The target is a KEOPS complex Pcc1-like subunit from Candidatus Thermoplasmatota.

Target sequence: MTVTATLRLEYASPDEAERIARTLAPDNQGYIQVTVSGNVILATATASTAGSLRHTLDDFLACLSLAERTGEVLK

Starting nanobody, numbered sequentially along the chain: QVKLQESGGGLVQPGGSLRLSCASSVPISSIDAMGWYRQAPGKQRELVAGISSRGRTMYADSVKGRFTISRDDAKNTVFLQMNSLTTEDTAVYYCNAPRRRGSTYEPYWGQGTQVTVSS

Predicted starting complex, target first:
């Protein structure tokens, strides 16, 4: 069967959420779906086991941290 | 401690290509993700491309289709292939590897390599 998790990521503005979502959007991954509504990104991860789900989430969050870091040093 | 060393920058004409390398002192398979950032004079450092330990790639809109990030785990190196360069790509390019510490990621940066695109 499948296990799923959804992350709700809320940003300061819709422009920021859209930028981050575009940076993260490889349509062909298959393990995680990313959608944007206003200033919110919803990311839904699906896996066959909790261990695999953890790996998918860790991978996504690592990439998210890179995308969020733009401009971080100078804010 | 992670040490990162960039190389491969230089002077190139518009339309040209360069390949940047980022060598890591630790196995890159142990690093969740690595990224290339650039900073042009008077501008903020911006993400150019990223790659996860599982091979997921990301690109800034300004470089999609022109730049390709890749990794070679045996060499502990991440690469950035830059094609169709324009003067707008002139910047210092930095490699970054965030490392997890508790609930946060601590960034490790290289020293940077200059890329100059000029006629």
């Amino acid at each position: 069967m499948t296990v799923t998790a959804t992350l709700r990521l809320e940003y300061a503005s819709p422009d920021e959420a859209e930028r981050i979502a575009r940076t993260l959007a490889p349509d062909n991954q298959g393990y995680i779906q990313v959608t944007v509504s206003g200033n919110v990104i919803l990311a839904t991860a699906t896996a066959s086991t909790a261990g695999s789900l953890r790996h998918t989430l860790d991978d996504f969050l690592a990439c998210l941290s890179l995308a969020e870091r733009t401009g971080e040093v100078l804010k | 401690q992670v040490k990162l060393q960039e190389s491969g920058g230089g002077l190139v004409q518009p339309g040209g290509s360069l390949r940047l390398s980022c060598a890591s002192s630790v196995p890159i398979s142990s690093i969740d993700a690595m990224g290339w950032y650039r900073q042009a004079p008077g501008k903020q450092r911006e993400l150019v491309a990223g790659i996860s330990s599982r091979g997921r790639t990301m690109y800034a809109d300004s470089v999609k289709g022109r730049f390709t990030i890749s990794r070679d785990d045996a060499k502990n190196t991440v690469f950035l292939q830059m094609n169709s360069l324009t003067t707008e790509d002139t910047a210092v390019y930095y490699c970054n590897a965030p490392r997890r510490r508790g609930s946060t990621y601590e960034p490790y940066w290289g020293q940077g390599t200059q890329v100059t695109v000029s006629s």

All structures and binding outcomes here are computed predictions, and none has been measured in an experiment.

## Step 1: S53T + R100S

With S53T in the binder's CDR2 and R100S in CDR3, predicted affinity stays about level. Neither position holds a consistent contact before or after, although the binder's L47 loses a backbone hydrogen bond to target T70. The starting sequence remains the best design so far.

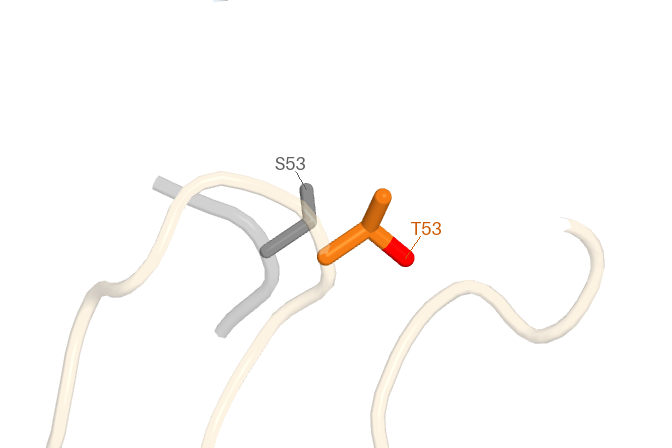
S53T, with no target residue near enough to draw; close-ups show old side chains in gray, new ones in orange and target residues in blue. Dashes in these pictures mark polar contacts in a single prediction; the discussion ignores those that don't recur across predictions.

## Step 2: Y105L

Y105L in CDR3 makes little difference to predicted affinity and is not kept. The tyrosine only grazes target R69 and the leucine finds no lasting partner, so the ring seems to contribute little in this design.

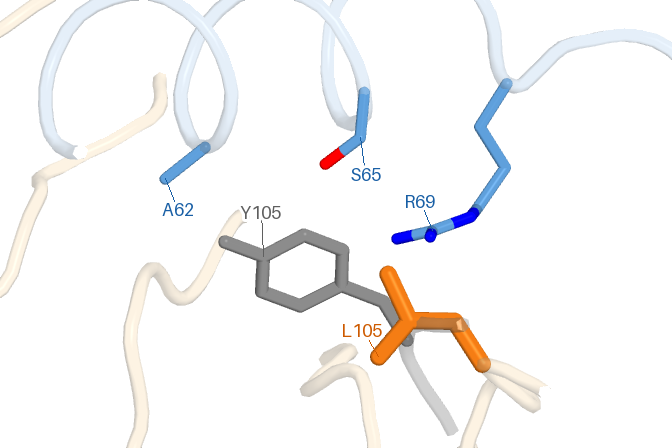
Y105L beside target A62, S65 and R69.

## Step 3: R54L + R56I

Predicted affinity falls with R54L + R56I in CDR2, and the pair is dropped. The binder's R54 hydrogen-bonds to target H55 and lies against D59, while its R56 bonds to the backbone of target L24. Hydrophobic side chains cannot make those bonds, a plausible cost, but the variant has no reliable placement and neither substitution is tested alone.

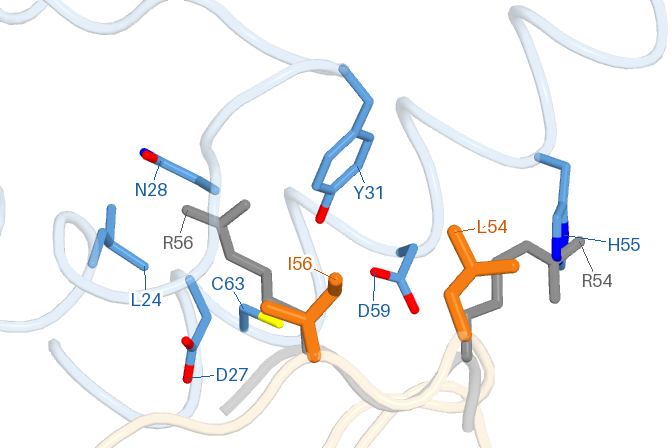
R54L + R56I among target L24, D27, H55, D59 and C63.

## Step 4: R56Y + Y105E

R56Y + Y105E leaves predicted affinity essentially unchanged, and neither is kept. The new tyrosine gives up the bond to target L24 but rests against N28, D59 and C63, which may compensate. The glutamate in CDR3 makes no stable contact.

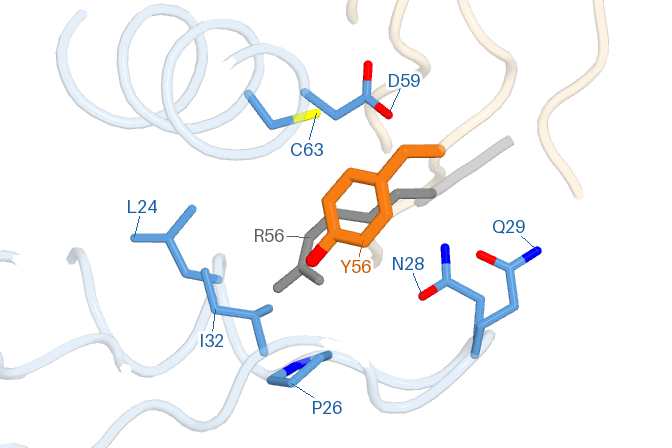
R56Y with target L24, N28, D59 and C63.

## Step 5: A33V

Predicted affinity holds steady with A33V in CDR1, so alanine stays. Both side chains meet A62 and L66 on a target helix, and valine's extra carbons appear to fit without adding anything useful.

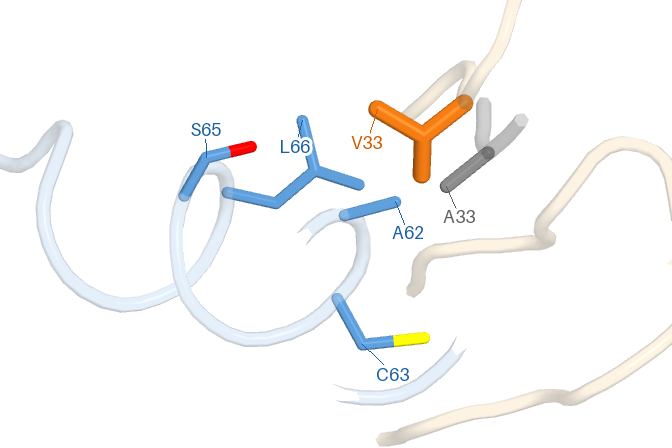
A33V facing target A62, C63, S65 and L66.

## Step 6: R54L + M58I

With R54L + M58I in CDR2, predicted affinity rises, making this the best design so far. The binder's L54 loses the hydrogen bond to target H55 but still leans on D59. Its I58 keeps methionine's contacts with target T23, L24 and C63, though not L66.

A branched, less flexible side chain may suit this largely nonpolar patch, but the contacts show no obvious gain and the credit cannot be divided. The result does point to R56I as the likelier problem in step 3.

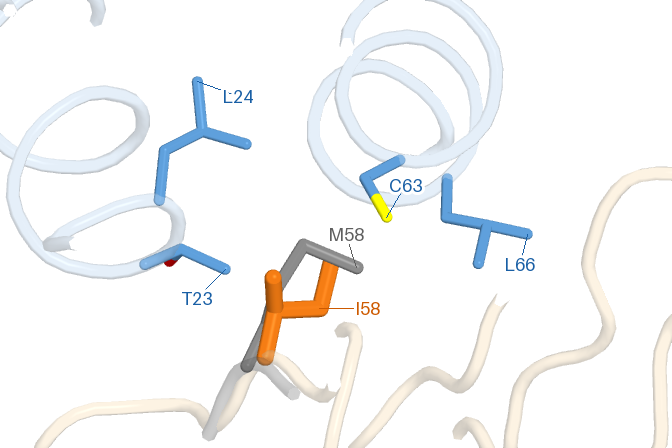
M58I among target T23, L24, C63 and L66.

## Step 7: S52W + R56G

S52W + R56G in CDR2 makes predicted affinity fall steeply, and both are discarded. Serine's hydroxyl bonds to target D59, while the arginine reaches target L24, D59 and C63. Tryptophan may crowd the helix and glycine leaves no side chain to make contacts, though the variant's position is too uncertain to confirm either effect.

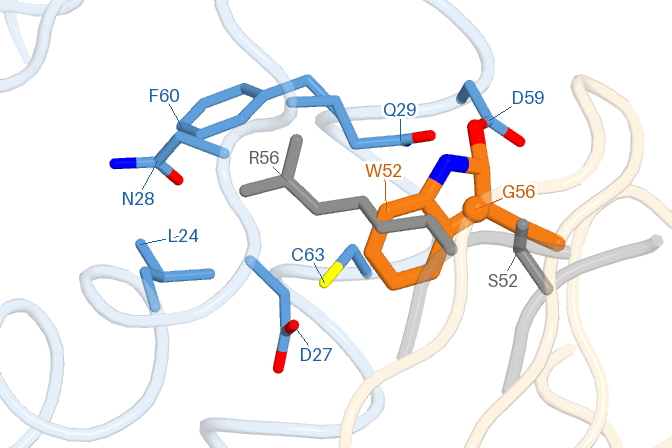
S52W + R56G near target L24, D27, D59 and C63.

## Step 8: S52R

With S52R alone, predicted affinity falls sharply, so serine stays. An arginine near the target's acidic D59 looks attractive, yet no convincing complex emerges. Serine's small size and short hydrogen bond to D59 probably matter more than an opposite charge.

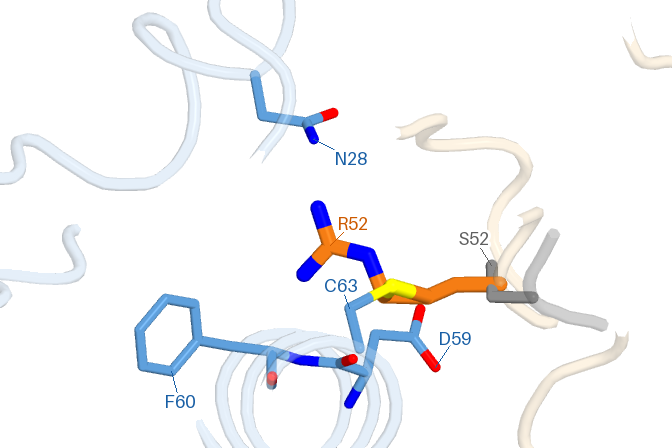
S52R beside target N28, D59, F60 and C63.

## Step 9: S53K + G55H

Predicted affinity rises with S53K + G55H in CDR2, and both join the best design so far. Neither original residue has a persistent contact. Afterward the binder's K53 just brushes target D59, its H55 has no steady partner, and its R56 no longer lies against D59. Extra positive charge near an acidic patch may help, but the contacts do not explain the gain.

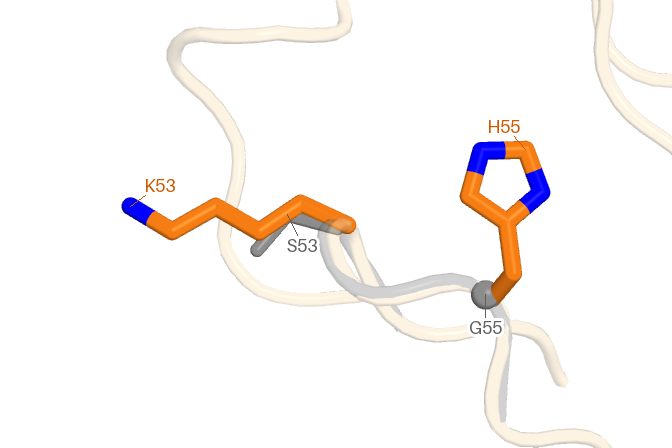
S53K + G55H, with no target residue close enough to draw.

## Step 10: Y59S + N96D

Y59S in CDR2 plus N96D in CDR3 leaves predicted affinity about where it is, and the pair is not kept. Binder position 59 bonds to target T23 backbone to backbone, which serine does too. The binder's D96 turns a glancing contact with target R69 into a salt bridge, with no net benefit for the pair.

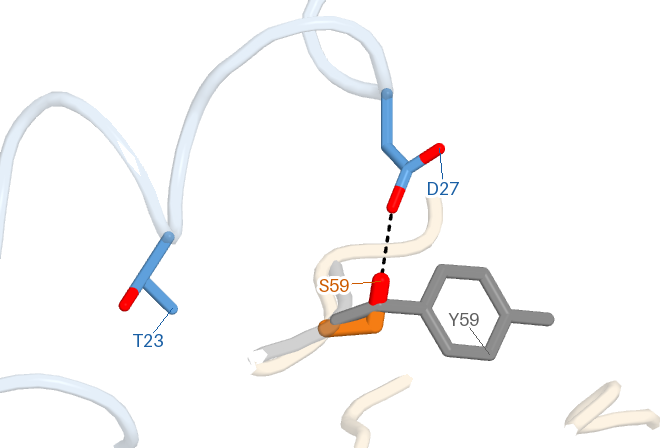
Y59S next to target T23 and D27.

## Step 11: S52I + I58F

S52I + I58F brings a large fall in predicted affinity and is rejected. The binder's I52 touches target A62 but has no hydroxyl for D59. Its F58 meets target D27 and C63, leaving T23 and L24. The whole nanobody shifts and loses contacts elsewhere, suggesting that one or both larger side chains do not fit the original arrangement.

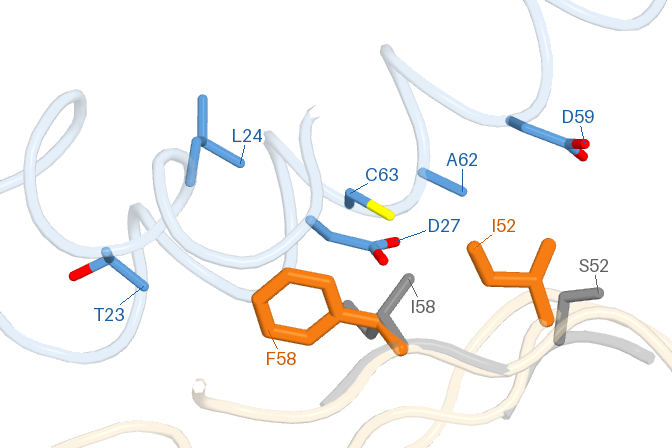
S52I + I58F near target T23, L24, D27, D59, A62 and C63, with the old binder laid onto the new pose.

## Step 12: G35L

Predicted affinity falls a long way with G35L in CDR1, so glycine stays. It sits just within reach of target L66, and the leucine variant cannot be placed reliably. The absence of a side chain probably leaves room that L66 needs.

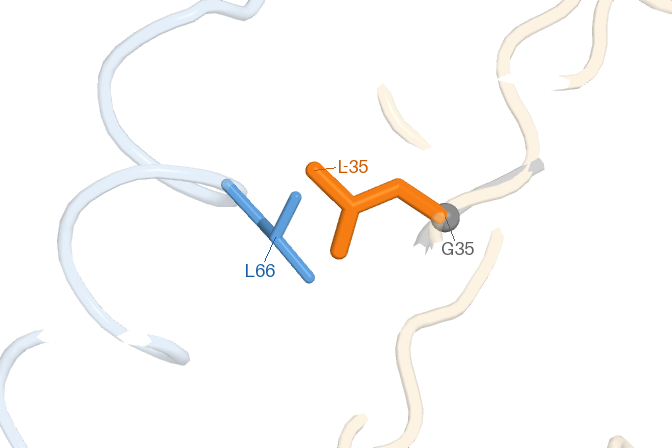
G35L and target L66, with the variant laid onto the earlier design's pose.

## Step 13: G50F + R56F

With G50F + R56F in CDR2, predicted affinity falls heavily, and neither is kept. The binder's G50 lightly touches target L66, so a ring there may crowd it. R56F also removes the charge behind a salt bridge that the arginine now makes with target D27. Either could be responsible, and there is no dependable structure to help decide.

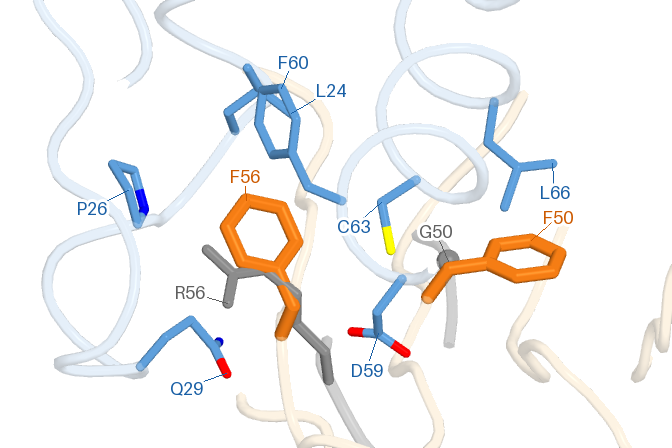
G50F + R56F among target L24, D59, C63 and L66.

## Step 14: P107D

P107D in CDR3 hardly moves predicted affinity and is not carried forward. Aspartate replaces a faint contact with a salt bridge to target R69, while the binder's W109 loses its contact with that arginine. The changes may cancel, and salt bridges exposed to water often add little.

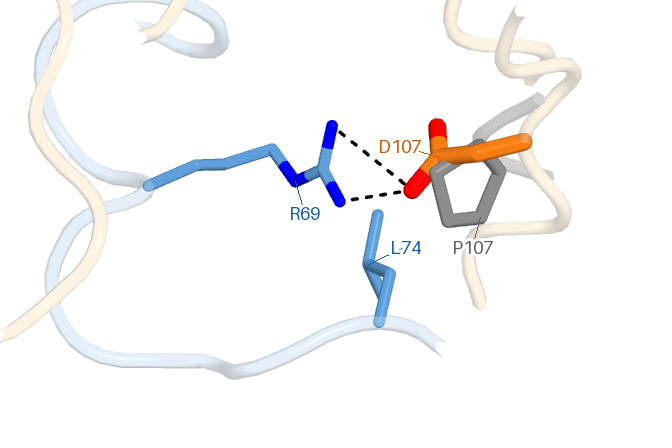
P107D with target R69 and L74.

## Step 15: I51F + I58V

Predicted affinity falls sharply with I51F + I58V in CDR2, so both isoleucines stay. Binder position 51 only skims target L66 either way. The shorter V58 keeps target L24 and C63 and gains a backbone bond to D27, but loses T23, and the binder's D61 loses its salt bridge to target R22. Valine may underfill the patch, or phenylalanine may distort CDR2.

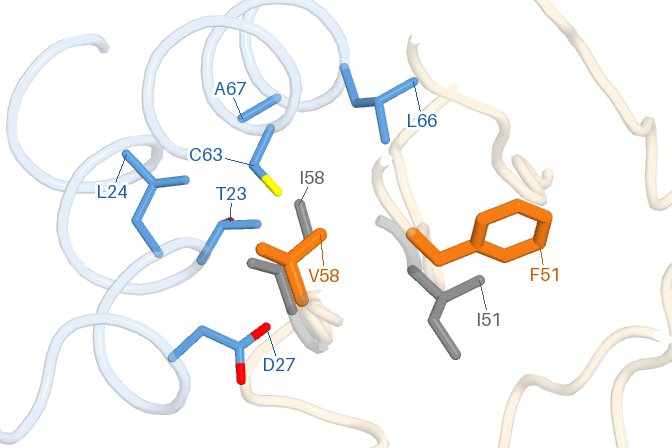
I51F + I58V near target T23, L24, D27, C63 and L66.

## Step 16: P98A

With P98A in CDR3, predicted affinity rises, giving a new best design so far. Proline presses against target L66, whereas alanine only brushes S65 and L66, so the benefit seems to lie elsewhere.

The binder's Y105 gains a hydrogen bond to the backbone of target D58, its L54 backbone bonds to target D59, and its framework Y94 meets target L74. Removing proline's rigid ring plausibly lets CDR3 settle along the helix.

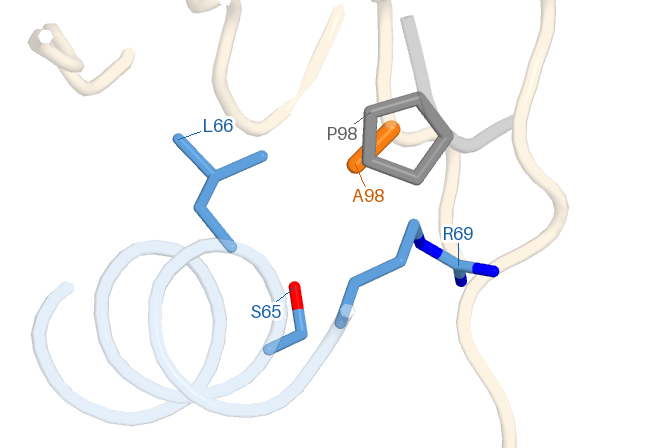
P98A beside target S65, L66 and R69.

## Step 17: Y59L + Y105G

Y59L + Y105G makes predicted affinity fall and is set aside. The binder's Y105 now lies across target L61, A62 and S65 and hydrogen-bonds to D58, A62 and R69, all of which glycine loses. The binder's L59 makes a backbone bond to target T23, so Y105G is the likelier cause. Compared with step 2, the ring seems to have become useful after P98A.

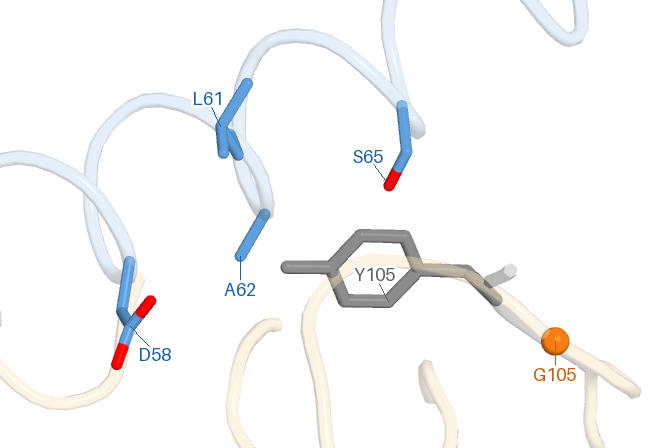
Y105G facing target D58, L61, A62 and S65.

## Step 18: R56E

Predicted affinity falls steeply with R56E, and arginine stays. By now it forms salt bridges with target D27 and D59 and touches C63. Glutamate probably repels those aspartates, consistent with the variant finding no clear way to sit on the target.

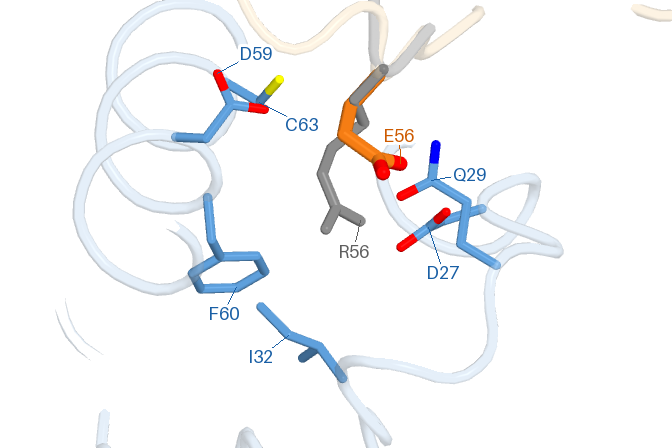
R56E near target D27, D59 and C63, with the variant laid onto the earlier design's pose.

## Step 19: R56F + I58Y

With R56F + I58Y, predicted affinity falls far below the best design so far, and the pair is dropped. The binder's F56 trades the salt bridges for a contact with target Y31, while its Y58 keeps target L24 and C63 but loses T23. Lost charge pairing and a poorly fitting ring may both contribute.

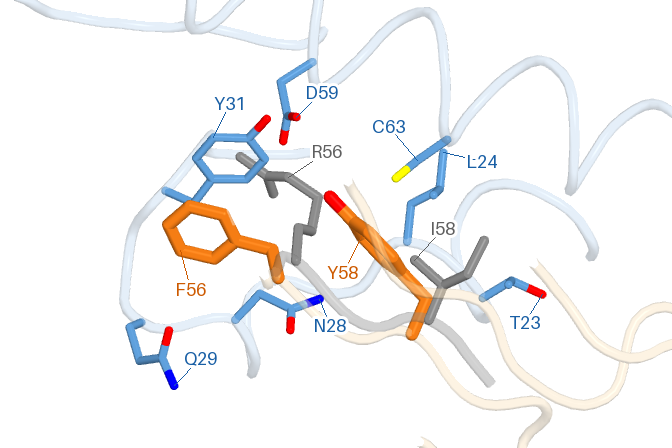
R56F + I58Y among target T23, L24, Y31, D59 and C63.

## The final design

The best design overall comes from step 16 and carries S53K + R54L + G55H + M58I + P98A. Its predicted affinity is far above that of the start, and its interface is modelled with confidence.

Final sequence: QVKLQESGGGLVQPGGSLRLSCASSVPISSIDAMGWYRQAPGKQRELVAGISKLHRTIYADSVKGRFTISRDDAKNTVFLQMNSLTTEDTAVYYCNAARRRGSTYEPYWGQGTQVTVSS

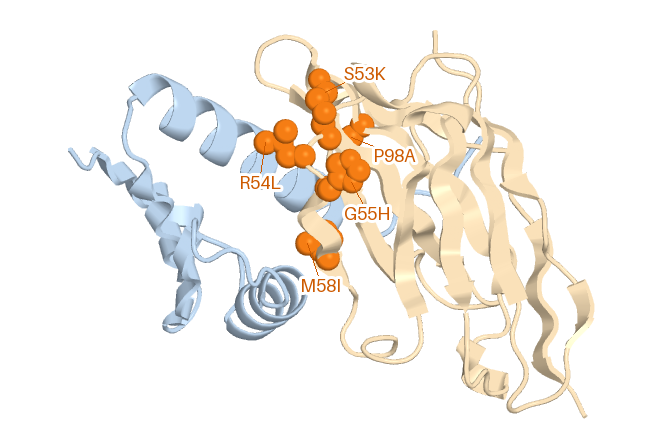
The final complex, with the target in pale blue, the binder in pale orange and side chains that differ from the start as orange spheres.

## What this target wants

The predictions favor a close fit around the target helix running through D59, A62, C63 and L66. The binder's A33 and framework Y37 and L47 surround L66, and nearby binder positions 35 and probably 50 are best left as glycine.

In CDR2, they favor a small hydrogen-bonding serine at 52 for target D59, and isoleucine at 58 for target T23, L24 and C63. Variants with valine or an aromatic ring at 58 fare much worse, though always alongside another substitution. Arginine at 56 suits the target's acidic D27 and D59, even if tyrosine is tolerated early on. In CDR3, they favor alanine at 98 together with a tyrosine at 105 that lies along the helix.

Extra salt bridges to target R69 bring no clear predicted gain. The main things to avoid are bulk at binder positions 35 and 52 and negative charge at 56.